The starting design was a nanobody of 119 residues, modelled against the ribosomal silencing factor RsfS from an Oscillospiraceae bacterium. Every structure and binding outcome here was predicted by computer, and none was measured.

The nanobody began as: QVKLQESGGGLVQPGGSLRLSCASSVPISDLVGMGWYRQAPGKQRELVAGINIEGTTRYADSVKGRFTISRDDAKNTVFLQMNSLTTEDTAVYYCNALELRYGRLSDYWGQGTQVTVSS

The target read: MEDITFENWEQLPSLADADAAELAEAIRYVLDAKRGKDIAVIPVEGRSDITDCFVLSSANSGTHVRALADEVEFRMGQRGVQPLHTDGGDQRDWMVVDFGTVIVHVFNREAREFYHLDKLYAEPKTSAEED

Predicted complex (target, then binder):
Amino acid sequence: MEDITFENWEQLPSLADADAAELAEAIRYVLDAKRGKDIAVIPVEGRSDITDCFVLSSANSGTHVRALADEVEFRMGQRGVQPLHTDGGDQRDWMVVDFGTVIVHVFNREAREFYHLDKLYAEPKTSAEED
Amino acid sequence: QVKLQESGGGLVQPGGSLRLSCASSVPISDLVGMGWYRQAPGKQRELVAGINIEGTTRYADSVKGRFTISRDDAKNTVFLQMNSLTTEDTAVYYCNALELRYGRLSDYWGQGTQVTVSS
Repeated sequence: MEDITFENWEQLPSLADADAAELAEAIRYVLDAKRGKDIAVIPVEGRSDITDCFVLSSANSGTHVRALADEVEFRMGQRGVQPLHTDGGDQRDWMVVDFGTVIVHVFNREAREFYHLDKLYAEPKTSAEED
Repeated sequence: QVKLQESGGGLVQPGGSLRLSCASSVPISDLVGMGWYRQAPGKQRELVAGINIEGTTRYADSVKGRFTISRDDAKNTVFLQMNSLTTEDTAVYYCNALELRYGRLSDYWGQGTQVTVSS
């Protein structure tokens, strides 16, 4: 078994027409390769108006948050995909990279626990009881 | 645009208390988080306290047990109760709000209010 590297990344097929699942998996790989932690891929088709999938990752510092977000943007660009937007707060403890059908959130650990997006996005939007 | 207005700063003796207020131009229930940061002369801005949309709080270690953040959704206001103040708490205190809307993350800041702790 050989370690996967980015050496053949640009030779892989373009992701320009990839569905959300394929795009999310590529993003997950980039995050993992750059030491993102607790990576969650959360499909939300039919449960969200803004995207088909969220990808969440923890980072160990504000510098690492920025590095992960930048690496995702860079590597996805090499595969033909550009973000619609990239946003972050002044303190760099939370960054968002929006690819349309997939939205990526990178946090330091404290911010991730504080904002609770994992729980919010993972819960189904269903009525379990009568109105 | 979200506009934030701080009030409640001033001069206080060590051991004293102050209560800061931050009024928002929009319902604070529309914001994923609000908080207080401070910046002393020659230092970087640092988190003091935060409160999320669900009321969960976080604090810098240096203020835990002395400061309490709270929110009043009816008044669109977030408060910082500061007790047992020391000279090391002297800084400009800034209100911050974070909005997540349509996949966009936006950061808003007030103009700041001065807190001075001096004998």

We numbered each chain sequentially, without an antibody scheme. The binder's CDR3 loop lay across the target's strands, where its Leu98, Leu100 and Leu105 gathered around target Trp94, and its Arg104 paired with target Asp87. Alongside, CDR1 and CDR2 met target Phe114 and Tyr115, on a helix, and the neighbouring His116. This was our first working design.

## Variant 1

With the binder replacements Ile51→Asp and Leu105→Ile, the complex was predicted to hold less tightly than the working design. Leu105 had rested on target Trp94 and Val96, its backbone hydrogen-bonded to Asp87. In a shifted pose, isoleucine kept Trp94 but traded the others for target Phe107 and Leu117. Branching nearer the backbone may have fitted poorly, although the new charge at 51 could also have mattered.

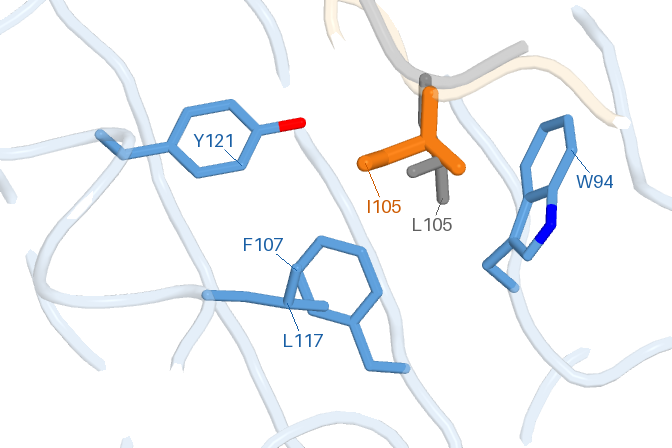
Leu105→Ile near target Trp94, Phe107 and Leu117, with the old binder laid onto the new pose, the old side chain gray, the new orange and the target blue. In every panel, a dashed line is a polar contact in that particular model; only those that persist from model to model count as bonds in the text.

## Variant 2

Between the working design and the variant with Gly50→Leu, Leu105→Phe and Asp107→Glu, the better predicted binder was the working design, by far. Leucine reached target Phe114, phenylalanine kept Trp94 and Val96, and glutamate paired with Arg92. But the pose moved, the backbone bond to target Asp87 disappeared, and binder Val32 and Leu100 left Trp94. The added bulk may have unseated the binder.

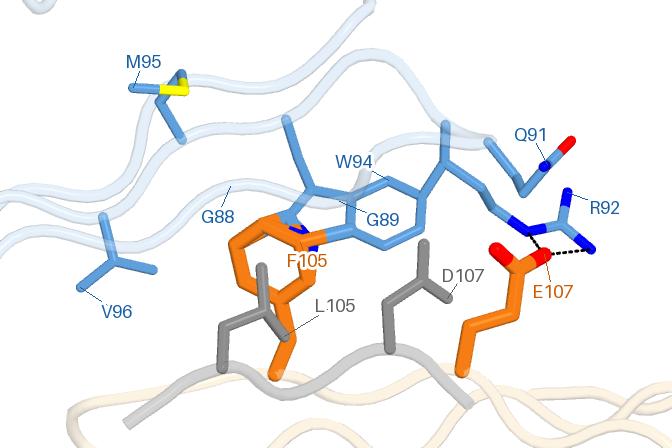
Leu105→Phe and Asp107→Glu beside target Gln91, Arg92, Trp94 and Val96.

## Variant 3

Next came Gly103→Asn and Arg104→Lys, and in prediction the binder performed like the working design, which we kept. Asparagine settled against target Asp98 and Ile103, which glycine had only grazed. Lysine, though still positive, lost arginine's bonds to target His85 and Asp87. Gains and losses may have cancelled.

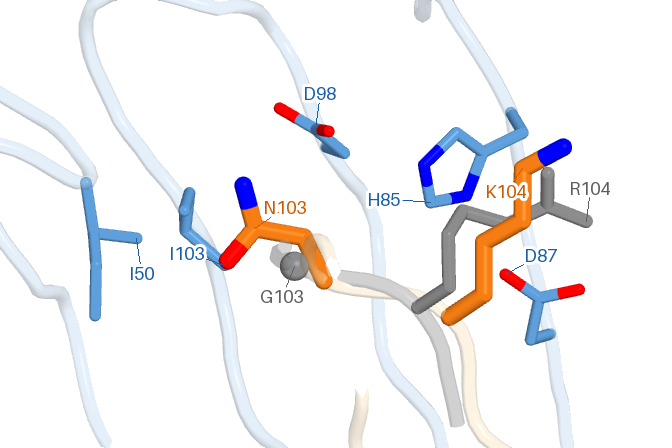
Gly103→Asn and Arg104→Lys with target His85, Asp87, Asp98 and Ile103.

## Variant 4

The complex carrying Gly33→Glu and Tyr102→Arg was predicted to bind more tightly, and this variant became the working design. Where glycine had offered no side chain, glutamate formed a salt bridge with target Arg92, lay against Phe114 and Tyr115, and hydrogen-bonded to the latter. Tyr102 had hardly reached the target, whereas arginine paired with its Asp49. Both replacements supplied a complementary charge, so either could have helped.

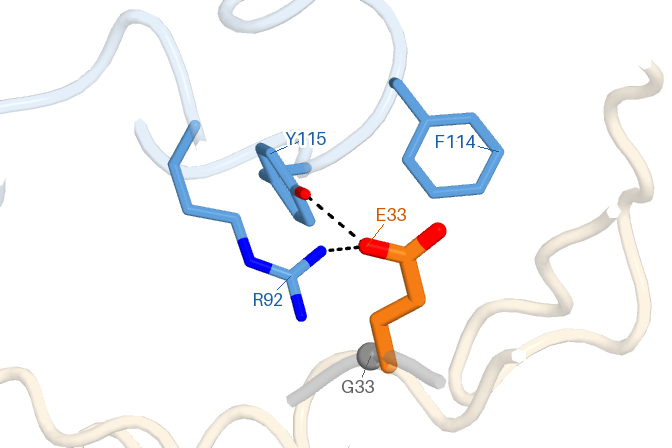
Gly33→Glu among target Arg92, Phe114 and Tyr115.

## Variant 5

Comparing Arg58→Leu, Asn96→Asp and Asp107→Trp with the working design, the prediction strongly preferred the working design. The variant had no reliable pose, so we could only consider what was removed. Binder Asn96 and Asp107 had both held target Arg92, and Arg58 had hydrogen-bonded to target Tyr115. Disturbing that polar network was a plausible cause.

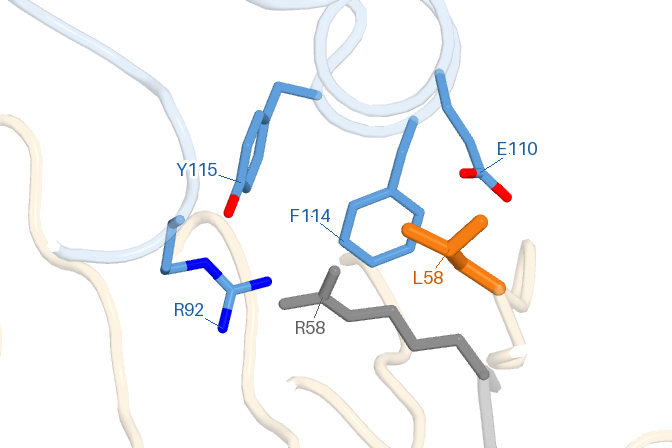
Arg58→Leu with target Arg92, Glu110, Phe114 and Tyr115.

## Variant 6

With Leu98→Met and Arg104→Gln, the modelled binder underperformed the working design. Methionine kept leucine's target partners, Arg92, Trp94 and Tyr115, while neutral glutamine gave up the hydrogen bond to target His85 and the salt bridge to Asp87. That loss, or methionine's greater flexibility, may have outweighed the salt bridges gained elsewhere.

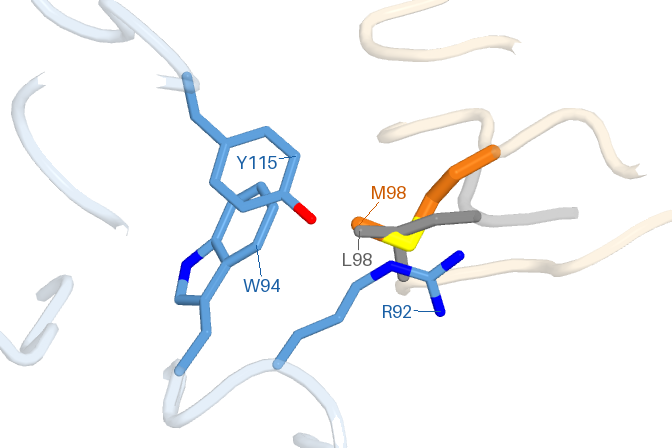
Leu98→Met beside target Arg92, Trp94 and Tyr115.

## Variant 7

Val32→Ile, Arg58→Lys and Gly103→Ala gave a complex computed to be tighter than the working design's, and all three were carried forward. Alanine's methyl group rested on target Asp98 and Ile103. Lysine stayed on target Phe114, losing a hydrogen bond to Tyr115 but also arginine's close approach to the like-charged Arg92. Isoleucine kept target Tyr115 and left Trp94, while binder Glu54 gained a salt bridge to target Lys119. Filling a small gap and easing repulsion may both have contributed.

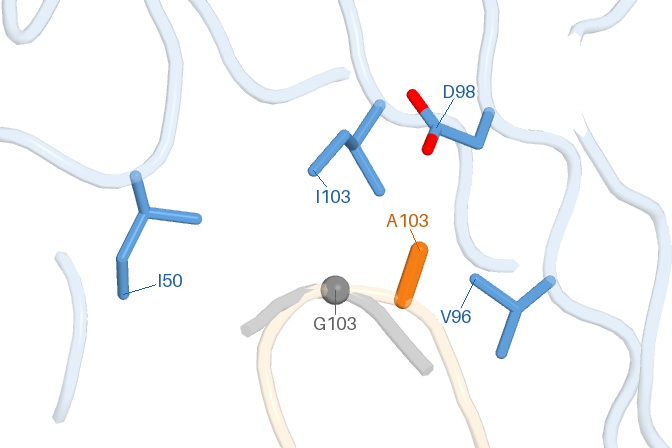
Gly103→Ala near target Ile50, Val96, Asp98 and Ile103.

## Variant 8

Of the working design and the variant with Ile32→Val, Gly50→Ile and Leu98→Gln, the former was much the better predicted binder. No dependable pose emerged. Valine had served at 32 before, so suspicion fell on the added bulk at 50 and on the polar amide at 98, where leucine had lain against target Arg92, Trp94 and Tyr115.

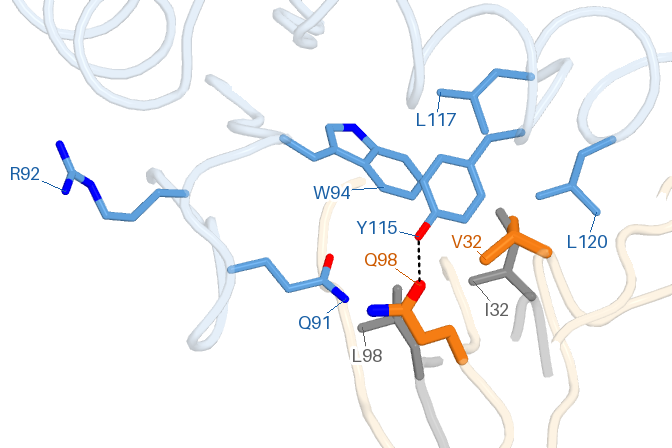
Leu98→Gln and Ile32→Val with target Arg92, Trp94 and Tyr115.

## Variant 9

We then assessed Ile32→Leu, Leu100→Phe and Arg102→Met, and predicted binding fell below the working design's. Residue 32 moved from target Tyr115 to Trp94, while phenylalanine left Trp94 and Leu117 for other hydrophobic partners. Arg102 had by now been pairing with target Asp98 and bonding to the target backbone at Ile50 and Gly100. Methionine could do neither, which probably contributed.

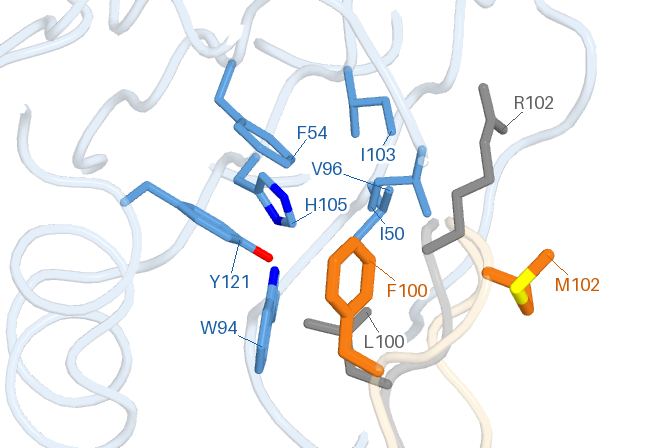
Leu100→Phe and Arg102→Met among target Ile50, Phe54, Trp94, Val96 and His105.

## Variant 10

With Glu33→Leu, Leu100→Val and Leu105→Val, the complex was expected to be far weaker than the working design's, and the binder could not be placed with confidence. Leucine could not reproduce glutamate's bonds to target Arg92 and Tyr115, and the shorter valines may have fallen short of the patch around target Trp94.

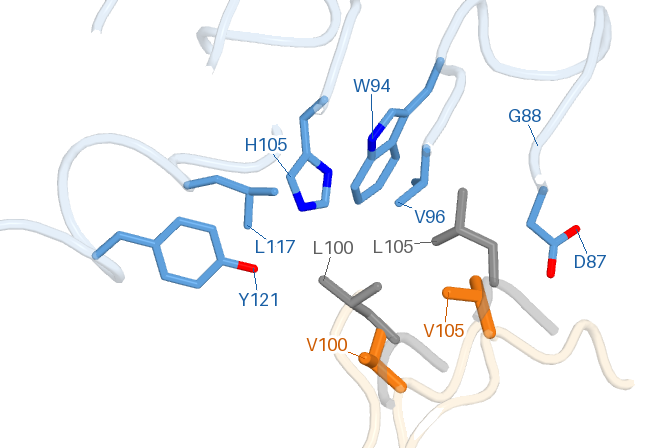
Leu105→Val and Leu100→Val, laid onto the earlier design's pose, near target Trp94, Val96, His105 and Leu117.

## Variant 11

Between the working design and the variant with Leu31→Phe, Thr56→Gly and Ser106→Ile, the better predicted binder was the variant, which took over as the working design. Positions 31 and 106 had no stable target contact before or after, and glycine largely surrendered threonine's contact with target Phe114. Binder Lys58 gained a hydrogen bond to target Tyr115, but Arg104 lost its own to target His85. The contacts did not explain this gain.

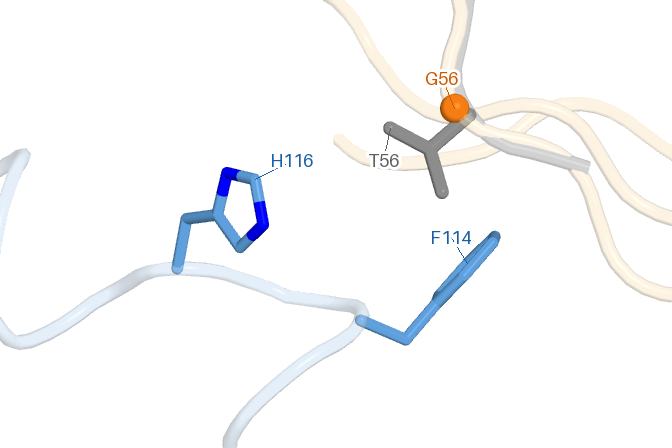
Thr56→Gly beside target Phe114 and His116.

## Variant 12

Given Gly50→Thr, Glu54→Ser and Thr57→Ser, the binder trailed the working design in prediction. Threonine at 50 reached target Phe114, and little changed at 57. Glu54, however, had bonded to target His116 and Lys119, and the short, uncharged serine kept neither bond, a likely cost.

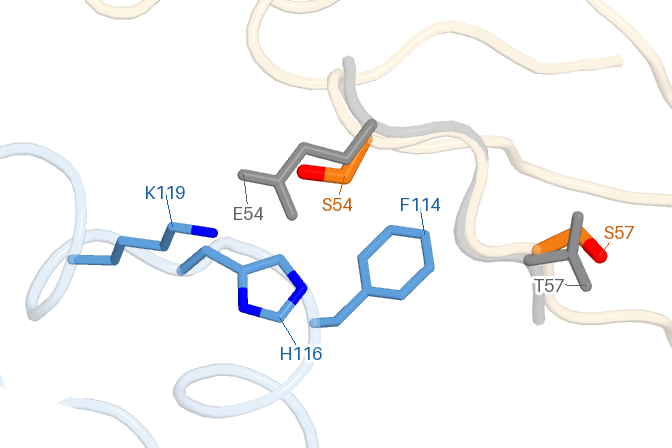
Glu54→Ser and Thr57→Ser with target Phe114, His116 and Lys119.

## Variant 13

The complex with Glu54→Gln and Ala103→Ile was computed to bind much less tightly than the working design. Glutamine had glutamate's length without its charge, and lost the bonds to target His116 and Lys119. The new isoleucine kept target Asp98 but exchanged target Ile103 for His85, and binder Arg102 lost its salt bridge to Asp98. Crowding may have compounded the missing charge.

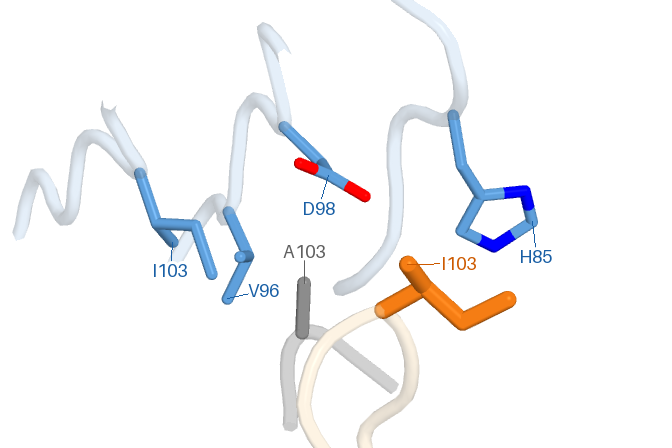
Binder Ala103→Ile near target His85, Val96, Asp98 and Ile103.

## Variant 14

Set against the variant with Glu33→Tyr, Ile51→Phe and Leu105→Asn, the working design was by far the better predicted binder. Without a trustworthy pose, we could only infer why: tyrosine removed the charge facing target Arg92, and asparagine put a polar group where leucine had covered target Trp94 and Val96.

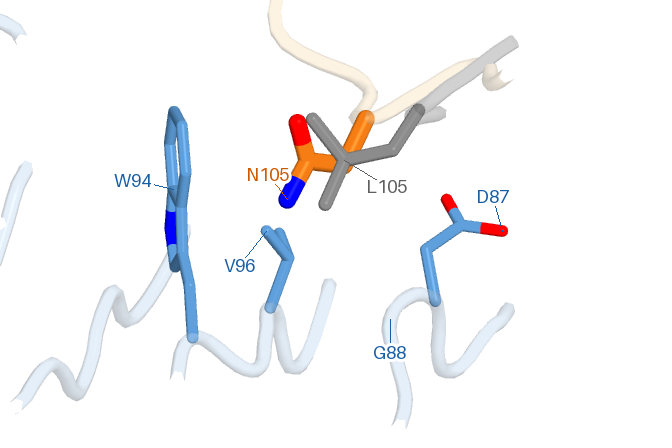
Leu105→Asn with target Asp87, Gly88, Trp94 and Val96.

## Variant 15

With Ile32→Phe, Leu98→Ala and Leu105→Ala, the modelled binder fell far behind the working design. Phenylalanine spread across target Arg92, Trp94, Tyr115 and Leu120, but both alanines lost the leucines' packing, and binder Leu100 slid off Trp94. Ala105 still made the backbone bond to target Asp87, suggesting that this bond could not stand in for hydrophobic coverage.

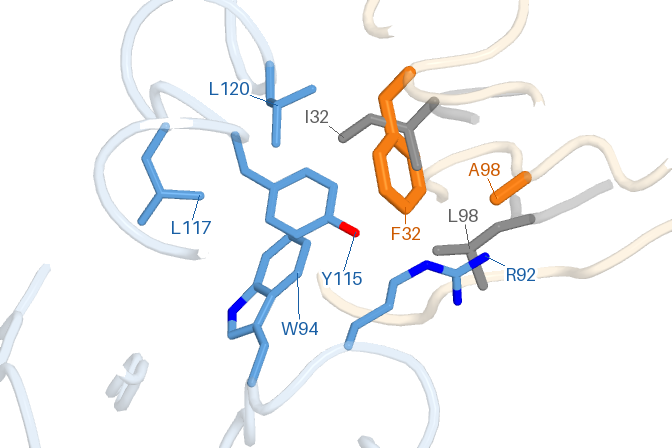
Ile32→Phe and Leu98→Ala among target Arg92, Trp94, Tyr115 and Leu120.

## Variant 16

Ile51→Val, Ala103→Lys and Leu105→Ser produced a complex predicted to be much looser than the working design's. Position 51 remained peripheral. Lysine reached target Ile50 and the backbone of Gly100, while binder Arg102 lost its hold on Ile50, perhaps displaced. Serine gave up leucine's packing on target Trp94 and Val96 as well as the bond to Asp87, probably a heavy loss.

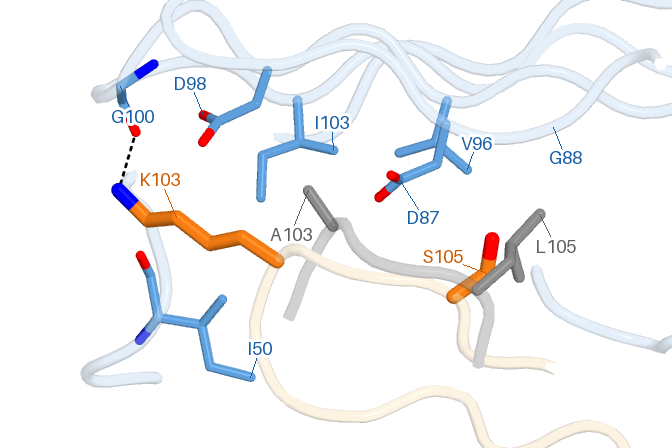
Ala103→Lys and Leu105→Ser near target Ile50, Asp87, Val96, Asp98 and Gly100.

## What the predictions favored

The best design was variant 11, predicted to bind far better than the start, with a confidently modelled interface. It carried Leu31→Phe, Val32→Ile, Gly33→Glu, Thr56→Gly, Arg58→Lys, Tyr102→Arg, Gly103→Ala and Ser106→Ile.

Its sequence was: QVKLQESGGGLVQPGGSLRLSCASSVPISDFIEMGWYRQAPGKQRELVAGINIEGGTKYADSVKGRFTISRDDAKNTVFLQMNSLTTEDTAVYYCNALELRRARLIDYWGQGTQVTVSS

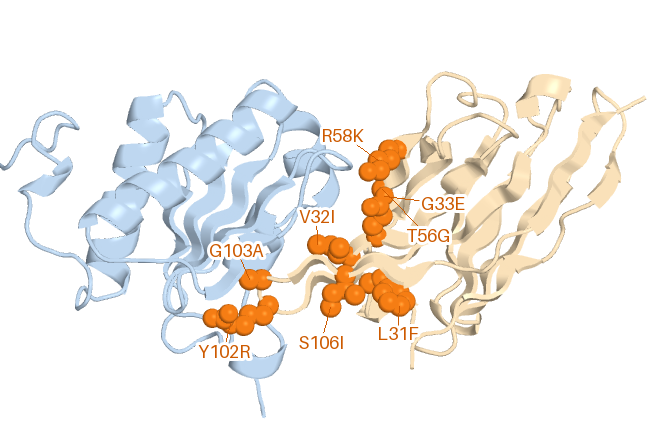
The whole final complex, with the target pale blue, the binder pale orange and the side chains that differ from the start as orange spheres.

So what did this target want? Replacements always came in groups, so each lesson was an inference. At the centre, the predictions favored leucines at binder positions 98, 100 and 105, together covering target Trp94, Val96, Tyr115 and Leu117. Around them they favored matched charges: binder Glu33 and Asp107 facing target Arg92, Glu54 facing target Lys119 and His116, and Arg102 facing target Asp98. Binder Ile32, Asn52 and Lys58 held the target's Phe114 and Tyr115, and a small alanine suited binder position 103.

The predictions argued against enlarging binder Gly50, putting isoleucine or lysine at 103, or removing those paired charges. Above all, they favored leaving the three leucines alone: every variant that altered one lost ground, whether the new side chain was larger, smaller, polar or merely branched differently.